Client: What is the target?

Consultant: It is the CRISPR-associated endoribonuclease Cas2 from an unclassified Eubacterium. The site spans strands, helices and loops, with many hydrophobic side chains and some arginines.

Client: The target sequence is: MHRRRAVVLVMYDLPVKTGENKKESDKFRRYLIHHGYVFIQKSIYAKLLRNKATLRHEVSLLKKEAPKGGIINILPLCIDDFRKMESVSESPFNISMFADDMIIV

The starting nanobody, numbered sequentially rather than by an antibody scheme, is: QVQLVESGGGSVQAGGSLRLSCAASGNISGSYLLGWFRQGPGKEREGVASIIPAVELRYYTDSVKGRFTISQDNAKNTIYLQMNSLKPEDTAMYFCAGVDANALATYGEKPEIYWGRGTQVTVSS

This is the structural model for those sequences.
Amino acid sequence: MHRRRAVVLVMYDLPVKTGENKKESDKFRRYLIHHGYVFIQKSIYAKLLRNKATLRHEVSLLKKEAPKGGIINILPLCIDDFRKMESVSESPFNISMFADDMIIV
Amino acid sequence: QVQLVESGGGSVQAGGSLRLSCAASGNISGSYLLGWFRQGPGKEREGVASIIPAVELRYYTDSVKGRFTISQDNAKNTIYLQMNSLKPEDTAMYFCAGVDANALATYGEKPEIYWGRGTQVTVSS
């Protein structure tokens, strides 16, 4: 059987008003980075799963680690659809990452 | 401690093709955003194409869509820029650049951006 690879997109809007909010948001971001997610743009991360069979487990881990308060969306995609992503801007986000003064939370 | 070395530049007539290579060495992870930039005479440096190898995500500036293709060779830590249907407006010094995309997400730290020395592409009428 031919395996299809999947991409897991994680999109979040977490509160950052209090010190506790910032701590929880930063903890979730660090979790993503340390567990193979790659920053795409503000509050959006992606991970390529080489075997779609691990998708349910991956989502389960994200749900366990997700902080309460705020919005976290987890979207599985097949890699072929992910590769079709279009950037529409004068400065595509991917290229704007080379700006010297950019700080992204 | 990443080094980027471009090759494959040269002179070609309009309508021709060239393939640029960027070999990366040092401590490169799959979270790196790698890309091609160019600077024409008297112009500012502009982005051309980029790739995040770990998720196989590619981007192109509008002026090169359909003509240029960025690709990767996972075994060689190398990205390529296949340039077809070249126009005189494509004449520029082409630079390979890289940054760890996840370092951009780290608060309080300026990410280190690595640049190659560049390779000249000249397209004549």

Consultant: Every structure and effect on binding here is a model's prediction, not a measurement. Each mutant is compared with the parent sequence, the best design up to that point.

Client: What do A101L and Y107D do in the binder's CDR3? A101 grazes target V38 and F39, and Y107 has no stable contact.

Consultant: The mutant scores above the start and becomes the parent sequence. L101 rests against both target residues, while D107 makes no lasting contact. Leucine probably covers this hydrophobic patch better, though the swaps are not separated.

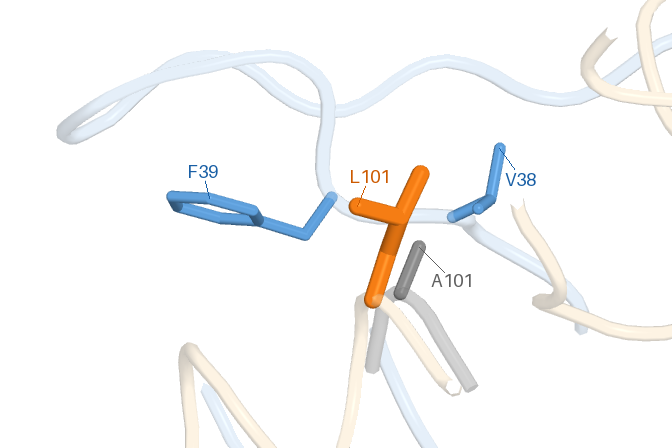
A101L beside target V38 and F39, with the old side chain gray, the new one orange and target residues blue. The close-ups each come from a single predicted structure, whose polar contacts are dashed; the text goes by what most predictions agree on, which may be fewer bonds.

Client: How about S31D, Y59M, A97W and L101D? In CDR1, S31 touches target V38; in CDR2, Y59 meets target S87, F93 and N94. In CDR3, A97 brushes target I95, and L101 covers V38 and F39.

Consultant: The calculation disfavors this set. The binder shifts, W97 reaches target F98 and M59 meets M85, but D31 only grazes V38 and D101 loses its contacts. Putting charges against a hydrophobic patch may be the cost.

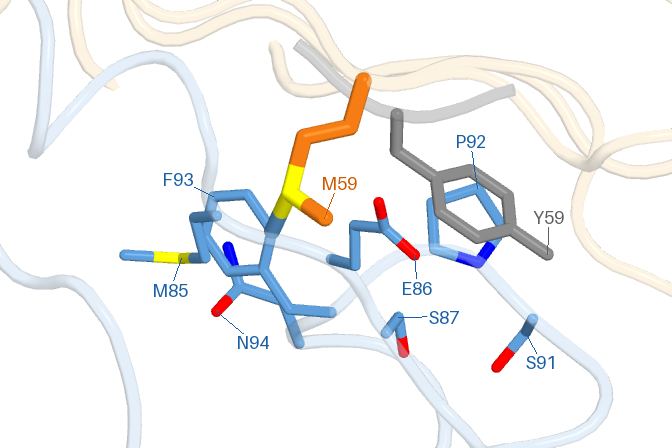
Y59M with target M85, S87, F93 and N94.

Client: And V55L with D107P? V55, in CDR2, sits against target V38, A46, K47 and F82, while D107 has no steady partner.

Consultant: This scores level with the parent sequence, which stays. L55 touches the same residues and P107 just skims target R29, so the extra bulk seems to add little.

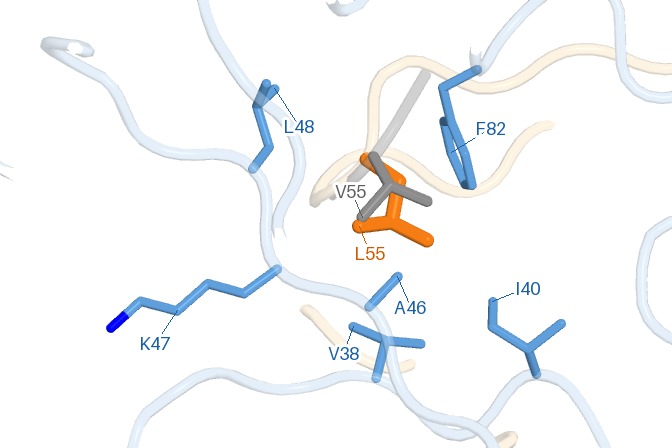
V55L with target V38, A46, K47 and F82.

Client: Suppose those two swaps come with L57K and V99F. L57, in CDR2, lies against target F82, M85 and F93; V99, in CDR3, grazes I95 and F98.

Consultant: That combination is favored, and all four swaps carry forward. The binder repositions, and K57 lies along target F82, R83 and M85, hydrogen bonding to the backbone of the last two. F99 meets target F98 and M102. Since V55L and D107P were neutral together, the gain likely comes from lysine's hydrogen bonds, phenylalanine's larger surface, or both.

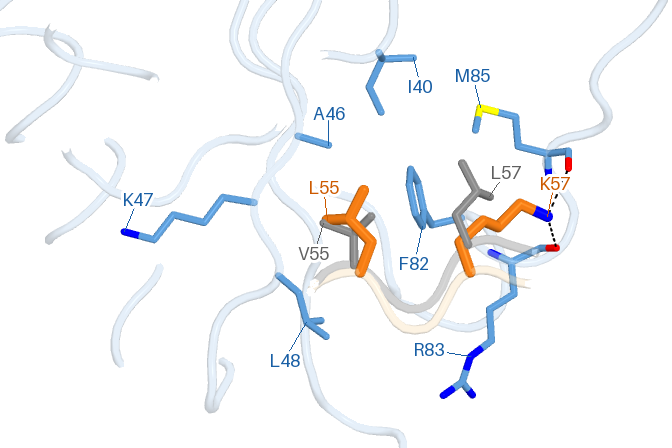
V55L and L57K with target A46, K47, F82, R83 and M85.

Client: What about I113V, where the CDR3 isoleucine touches target F98?

Consultant: The calculation sees no real difference, so the parent sequence stands. Valine still reaches F98, suggesting the missing carbon is dispensable.

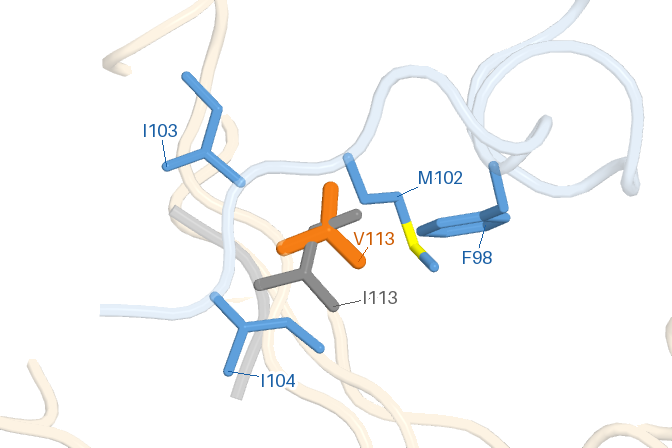
I113V with target F98 and M102.

Client: T106, also in CDR3, brushes target R29. What does T106I do?

Consultant: It scores about the same and is not kept. Isoleucine also only brushes R29, so this position appears peripheral.

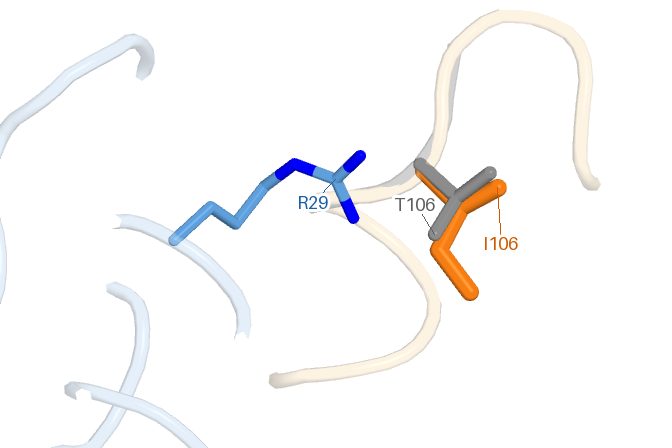
T106I with target R29.

Client: Take I52K, Y59H, L101M and N102Y. In CDR2, I52 touches target F93, and Y59 touches S87 and F93. In CDR3, L101 meets target V38, P92 and F93, while N102 touches I33 and hydrogen bonds to the Y37 and F39 backbone.

Consultant: The mutant scores far below the parent sequence. No reliable binding arrangement emerges, so there are no contacts to interpret. A charge beside F93 or the loss of asparagine's amide could each be responsible.

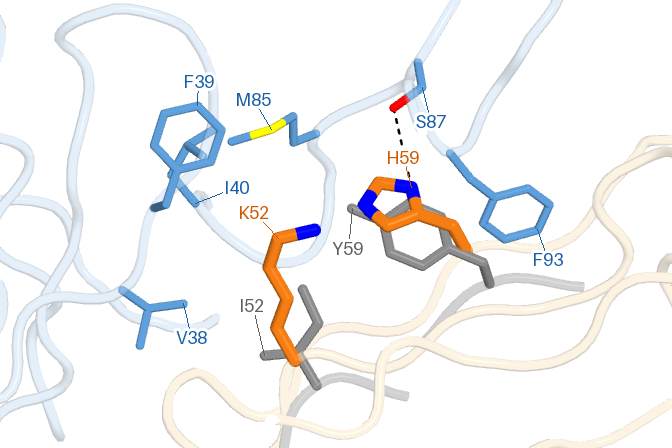
Y59H and I52K with target V38, S87 and F93.

Client: What of E56N, Y59W, L101F and I113P? E56, in CDR2, forms salt bridges with target R5 and R83 and touches L48. Y59 and L101 flank target F93, and I113 meets F98.

Consultant: These are strongly disfavored, and the model cannot place the binder with confidence. Lost charge pairing, crowding by larger rings or a proline-constrained loop are all possible causes.

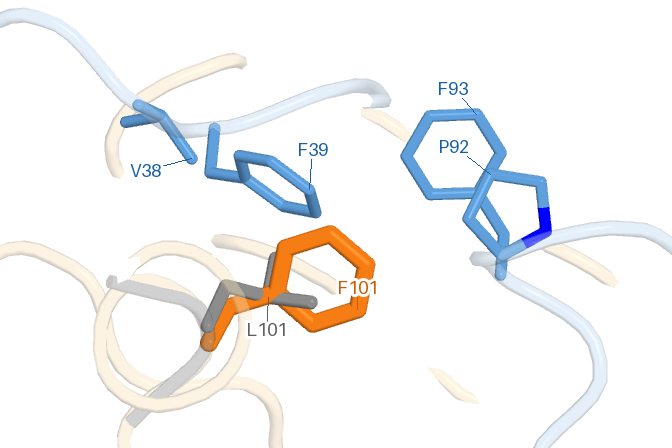
L101F with target V38, F39, P92 and F93.

Client: And L101S with P111N? L101 spans target V38, P92 and F93, while P111, in CDR3, grazes target I104.

Consultant: The pair scores far lower. The binder moves, S101 hydrogen bonds to the target's F39 backbone, and N111 skims target M102. That bond may be a poor trade for leucine's hydrophobic cover, although removing proline could also loosen the loop.

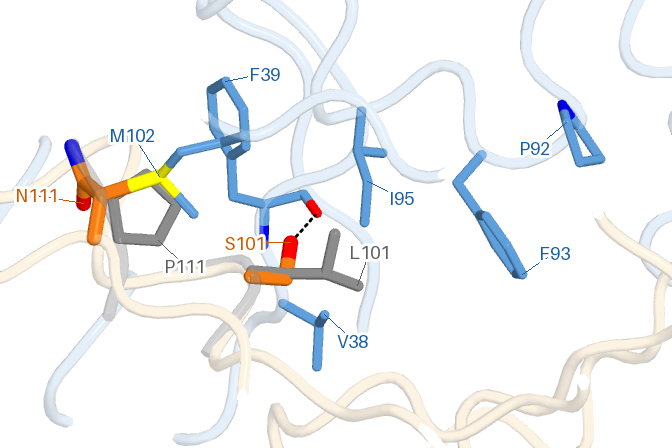
L101S and P111N with target V38, F39, P92, F93 and M102.

Client: Y32, in CDR1, has no consistent contact with the target. How does Y32M fare?

Consultant: It scores above the parent sequence and replaces it. M32 has no consistent contact either, and binder L33 loses touch with target F93. The contacts do not explain the gain.

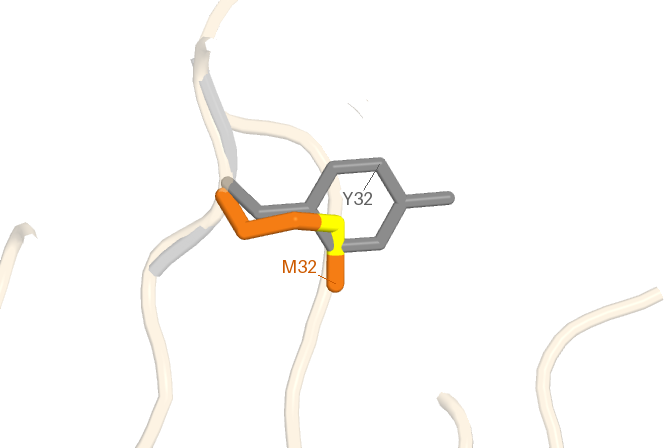
Y32M, with no target residue close enough to be drawn.

Client: What happens with Y59D, given that the tyrosine rests on target S87 and F93?

Consultant: The calculation is indifferent, and Y59 stays. The binder shifts, and D59 touches target I95 and hydrogen bonds to its backbone. The new bond may offset the lost ring, which is apparently not essential.

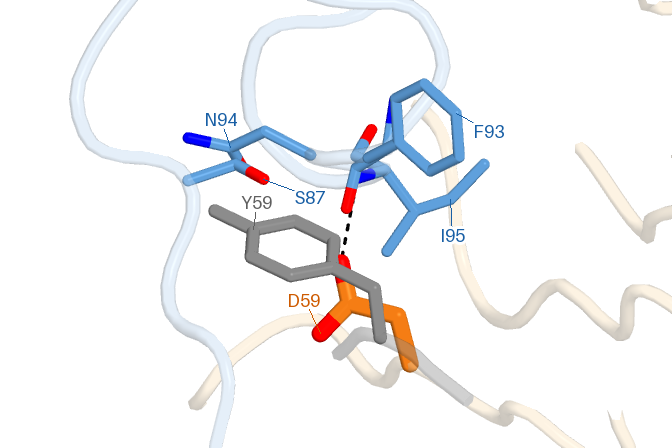
Y59D with target S87, F93, N94 and I95.

Client: And L33P in CDR1, where leucine contacts target F98?

Consultant: It is heavily disfavored. P33 meets target F93 instead, and the binder slides: S31 and L101 leave target V38, and N102 loses its bond to target Y37. Proline probably distorts the backbone as well as removing leucine's reach.

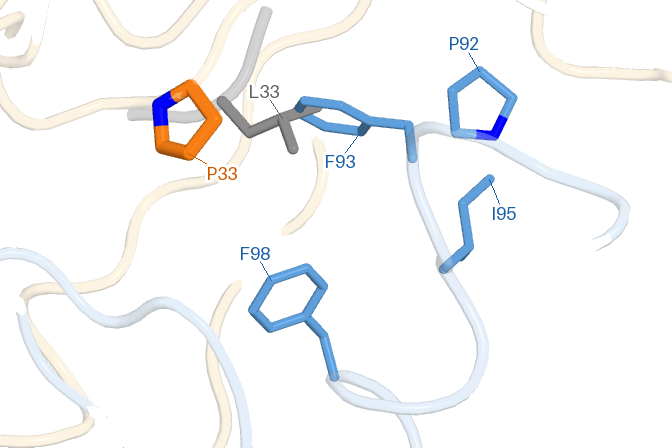
L33P with target F93, I95 and F98.

Client: Consider N102D. The asparagine touches target I33 and hydrogen bonds to the backbone of Y37 and F39.

Consultant: This scores below the parent sequence. Aspartate keeps the I33 contact and the F39 bond but loses the Y37 bond. Asparagine's amide can both donate and accept hydrogen bonds, whereas a carboxylate only accepts, which likely explains the drop.

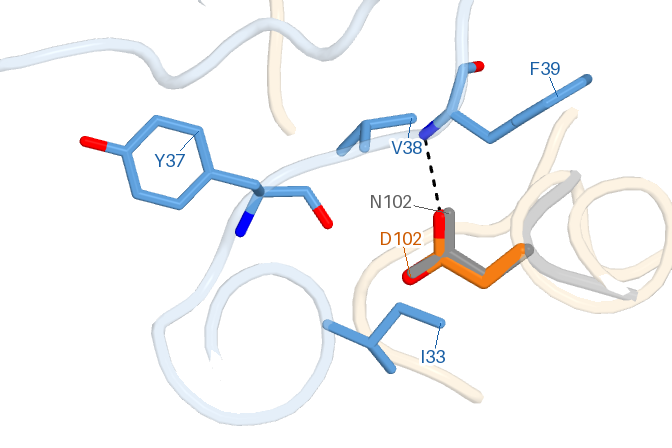
N102D with target I33, Y37 and F39.

Client: What about L55F, in the pocket formed by target V38, A46, K47 and F82?

Consultant: It scores on a par with the parent sequence, so leucine remains. The ring additionally reaches target V7 and L48, but binder E56 loses its R5 salt bridge and L48 contact. Gains and losses seem to cancel.

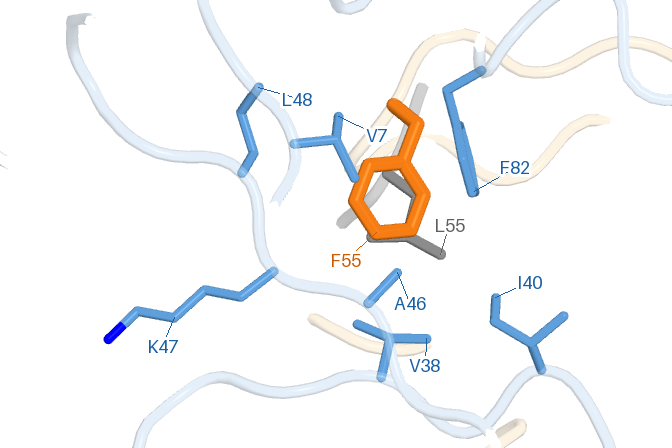
L55F with target V7, V38, A46, K47, L48 and F82.

Client: How do I52S and E56W fare? I52 touches target F93, and E56 pairs with R5 and R83.

Consultant: The calculation strongly disfavors them. S52 hardly reaches F93, and W56 lies against target R5, L48 and I79 without the salt bridges. Binder K57 also loses its bond to R83. Either lost hydrophobic contact or lost charge pairing could account for it.

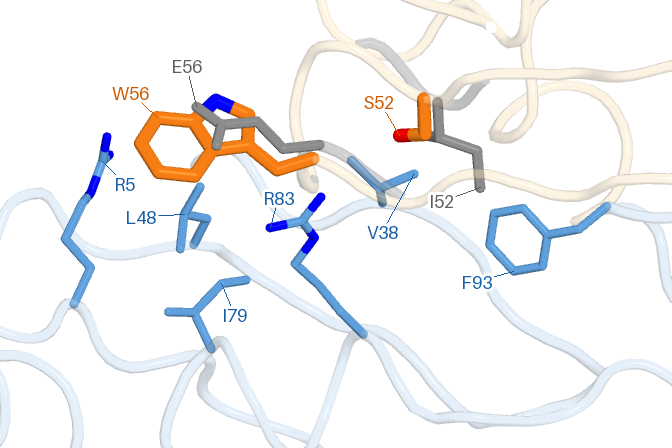
E56W and I52S with target R5, L48, I79, R83 and F93.

Client: And S31R, where serine sits against target V38?

Consultant: It scores far below the parent sequence. Arginine still touches V38, so the contacts offer no clear explanation. A long, charged side chain may simply suit this spot poorly.

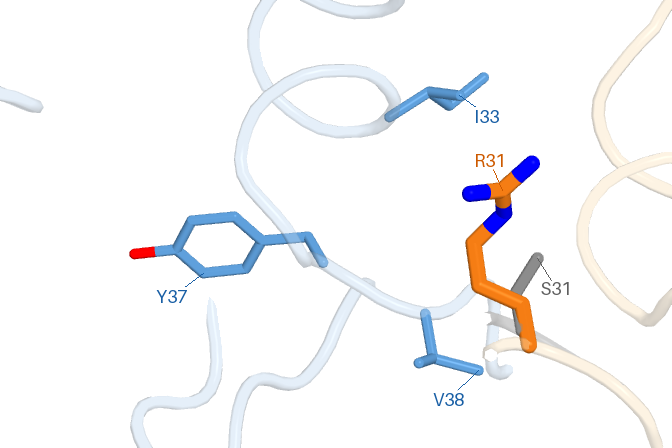
S31R with target I33, Y37 and V38.

Client: What does N102L do, where asparagine touches target I33 and bonds to the Y37 and F39 backbone?

Consultant: It is sharply disfavored. Leucine keeps the I33 contact but makes neither hydrogen bond. Together with the milder drop for aspartate, this suggests that the amide's bonding matters more than its shape.

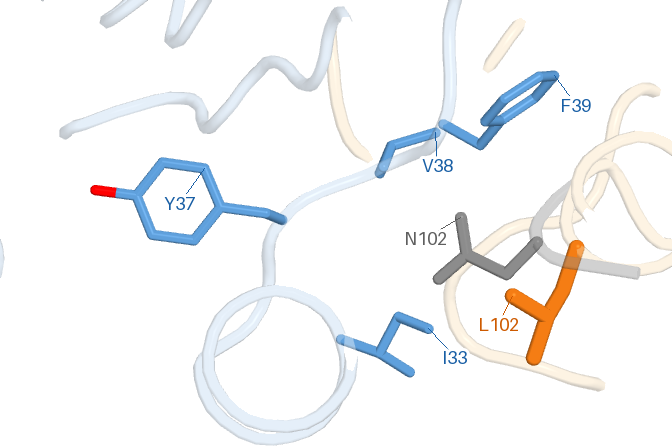
N102L with target I33, Y37 and F39.

Client: Take S50T, E56Q, N102R and L104A. S50, in CDR2, hydrogen bonds to the target's F93 backbone, and L104, in CDR3, touches target F39 and P92. E56 has its salt bridges and N102 its backbone bonds.

Consultant: This mutant scores far lower. The binder shifts, T50 and R102 lack those backbone bonds, and A104 no longer reaches P92. Q56 hydrogen bonds to target R5 and R83 without pairing charges. Losing N102 is a likely contributor, given the single swaps there.

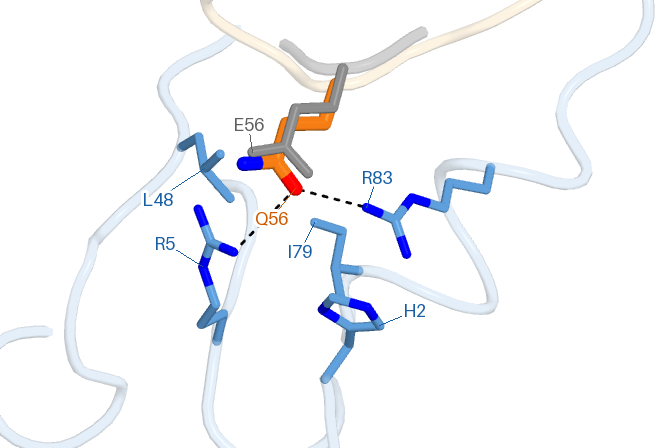
E56Q with target R5, L48, I79 and R83.

Client: What about L33A, L55V, K57L and L101A? L33 meets target F98, L55 occupies the pocket by F82, K57 bonds to the R83 and M85 backbone, and L101 touches V38 and P92.

Consultant: The set is strongly disfavored. V55 keeps its neighbors, but A33 trades target F98 for F93, L57 makes no hydrogen bonds, and A101 only grazes V38 and F39. Less hydrophobic cover and fewer bonds probably add up.

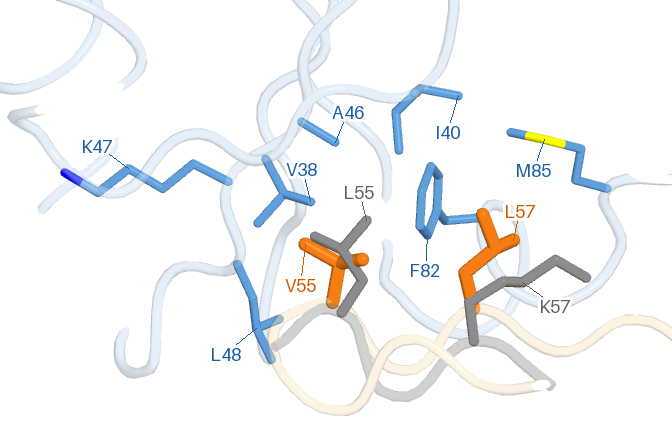
L55V and K57L with target V38, A46, F82 and M85.

Client: Which design is best overall?

Consultant: The one carrying Y32M, V55L, L57K, V99F, A101L and Y107P, which scores far above the start and has a confidently predicted interface. Its sequence is: QVQLVESGGGSVQAGGSLRLSCAASGNISGSMLLGWFRQGPGKEREGVASIIPALEKRYYTDSVKGRFTISQDNAKNTIYLQMNSLKPEDTAMYFCAGFDLNALATPGEKPEIYWGRGTQVTVSS

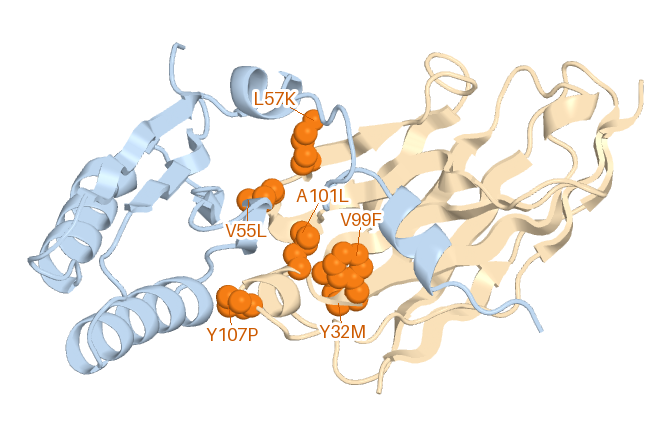
The final complex, with the target pale blue, the binder pale orange and side chains that differ from the start as orange spheres.

Client: What does this target want from a binder?

Consultant: The predictions favor hydrophobic cover anchored by hydrogen bonds to the target's backbone. The clearest preferences are asparagine at binder position 102, bonding to target Y37 and F39, leucine over proline at 33, facing target F98, and serine over arginine at 31. Methionine is favored over tyrosine at 32, for no evident reason.

Combined swaps give weaker support for leucine at binder position 101 by target V38, isoleucine at 52 by F93, phenylalanine at 99 by F98, lysine at 57 by the R83 and M85 backbone, and glutamate at 56 by R5 and R83. Binder position 55 accepts hydrophobic side chains of several sizes, and 59, 106 and 113 tolerate some change.

The predictions argue against replacing the binder's N102, putting proline at 33 or arginine at 31, and probably against small or charged residues at 101.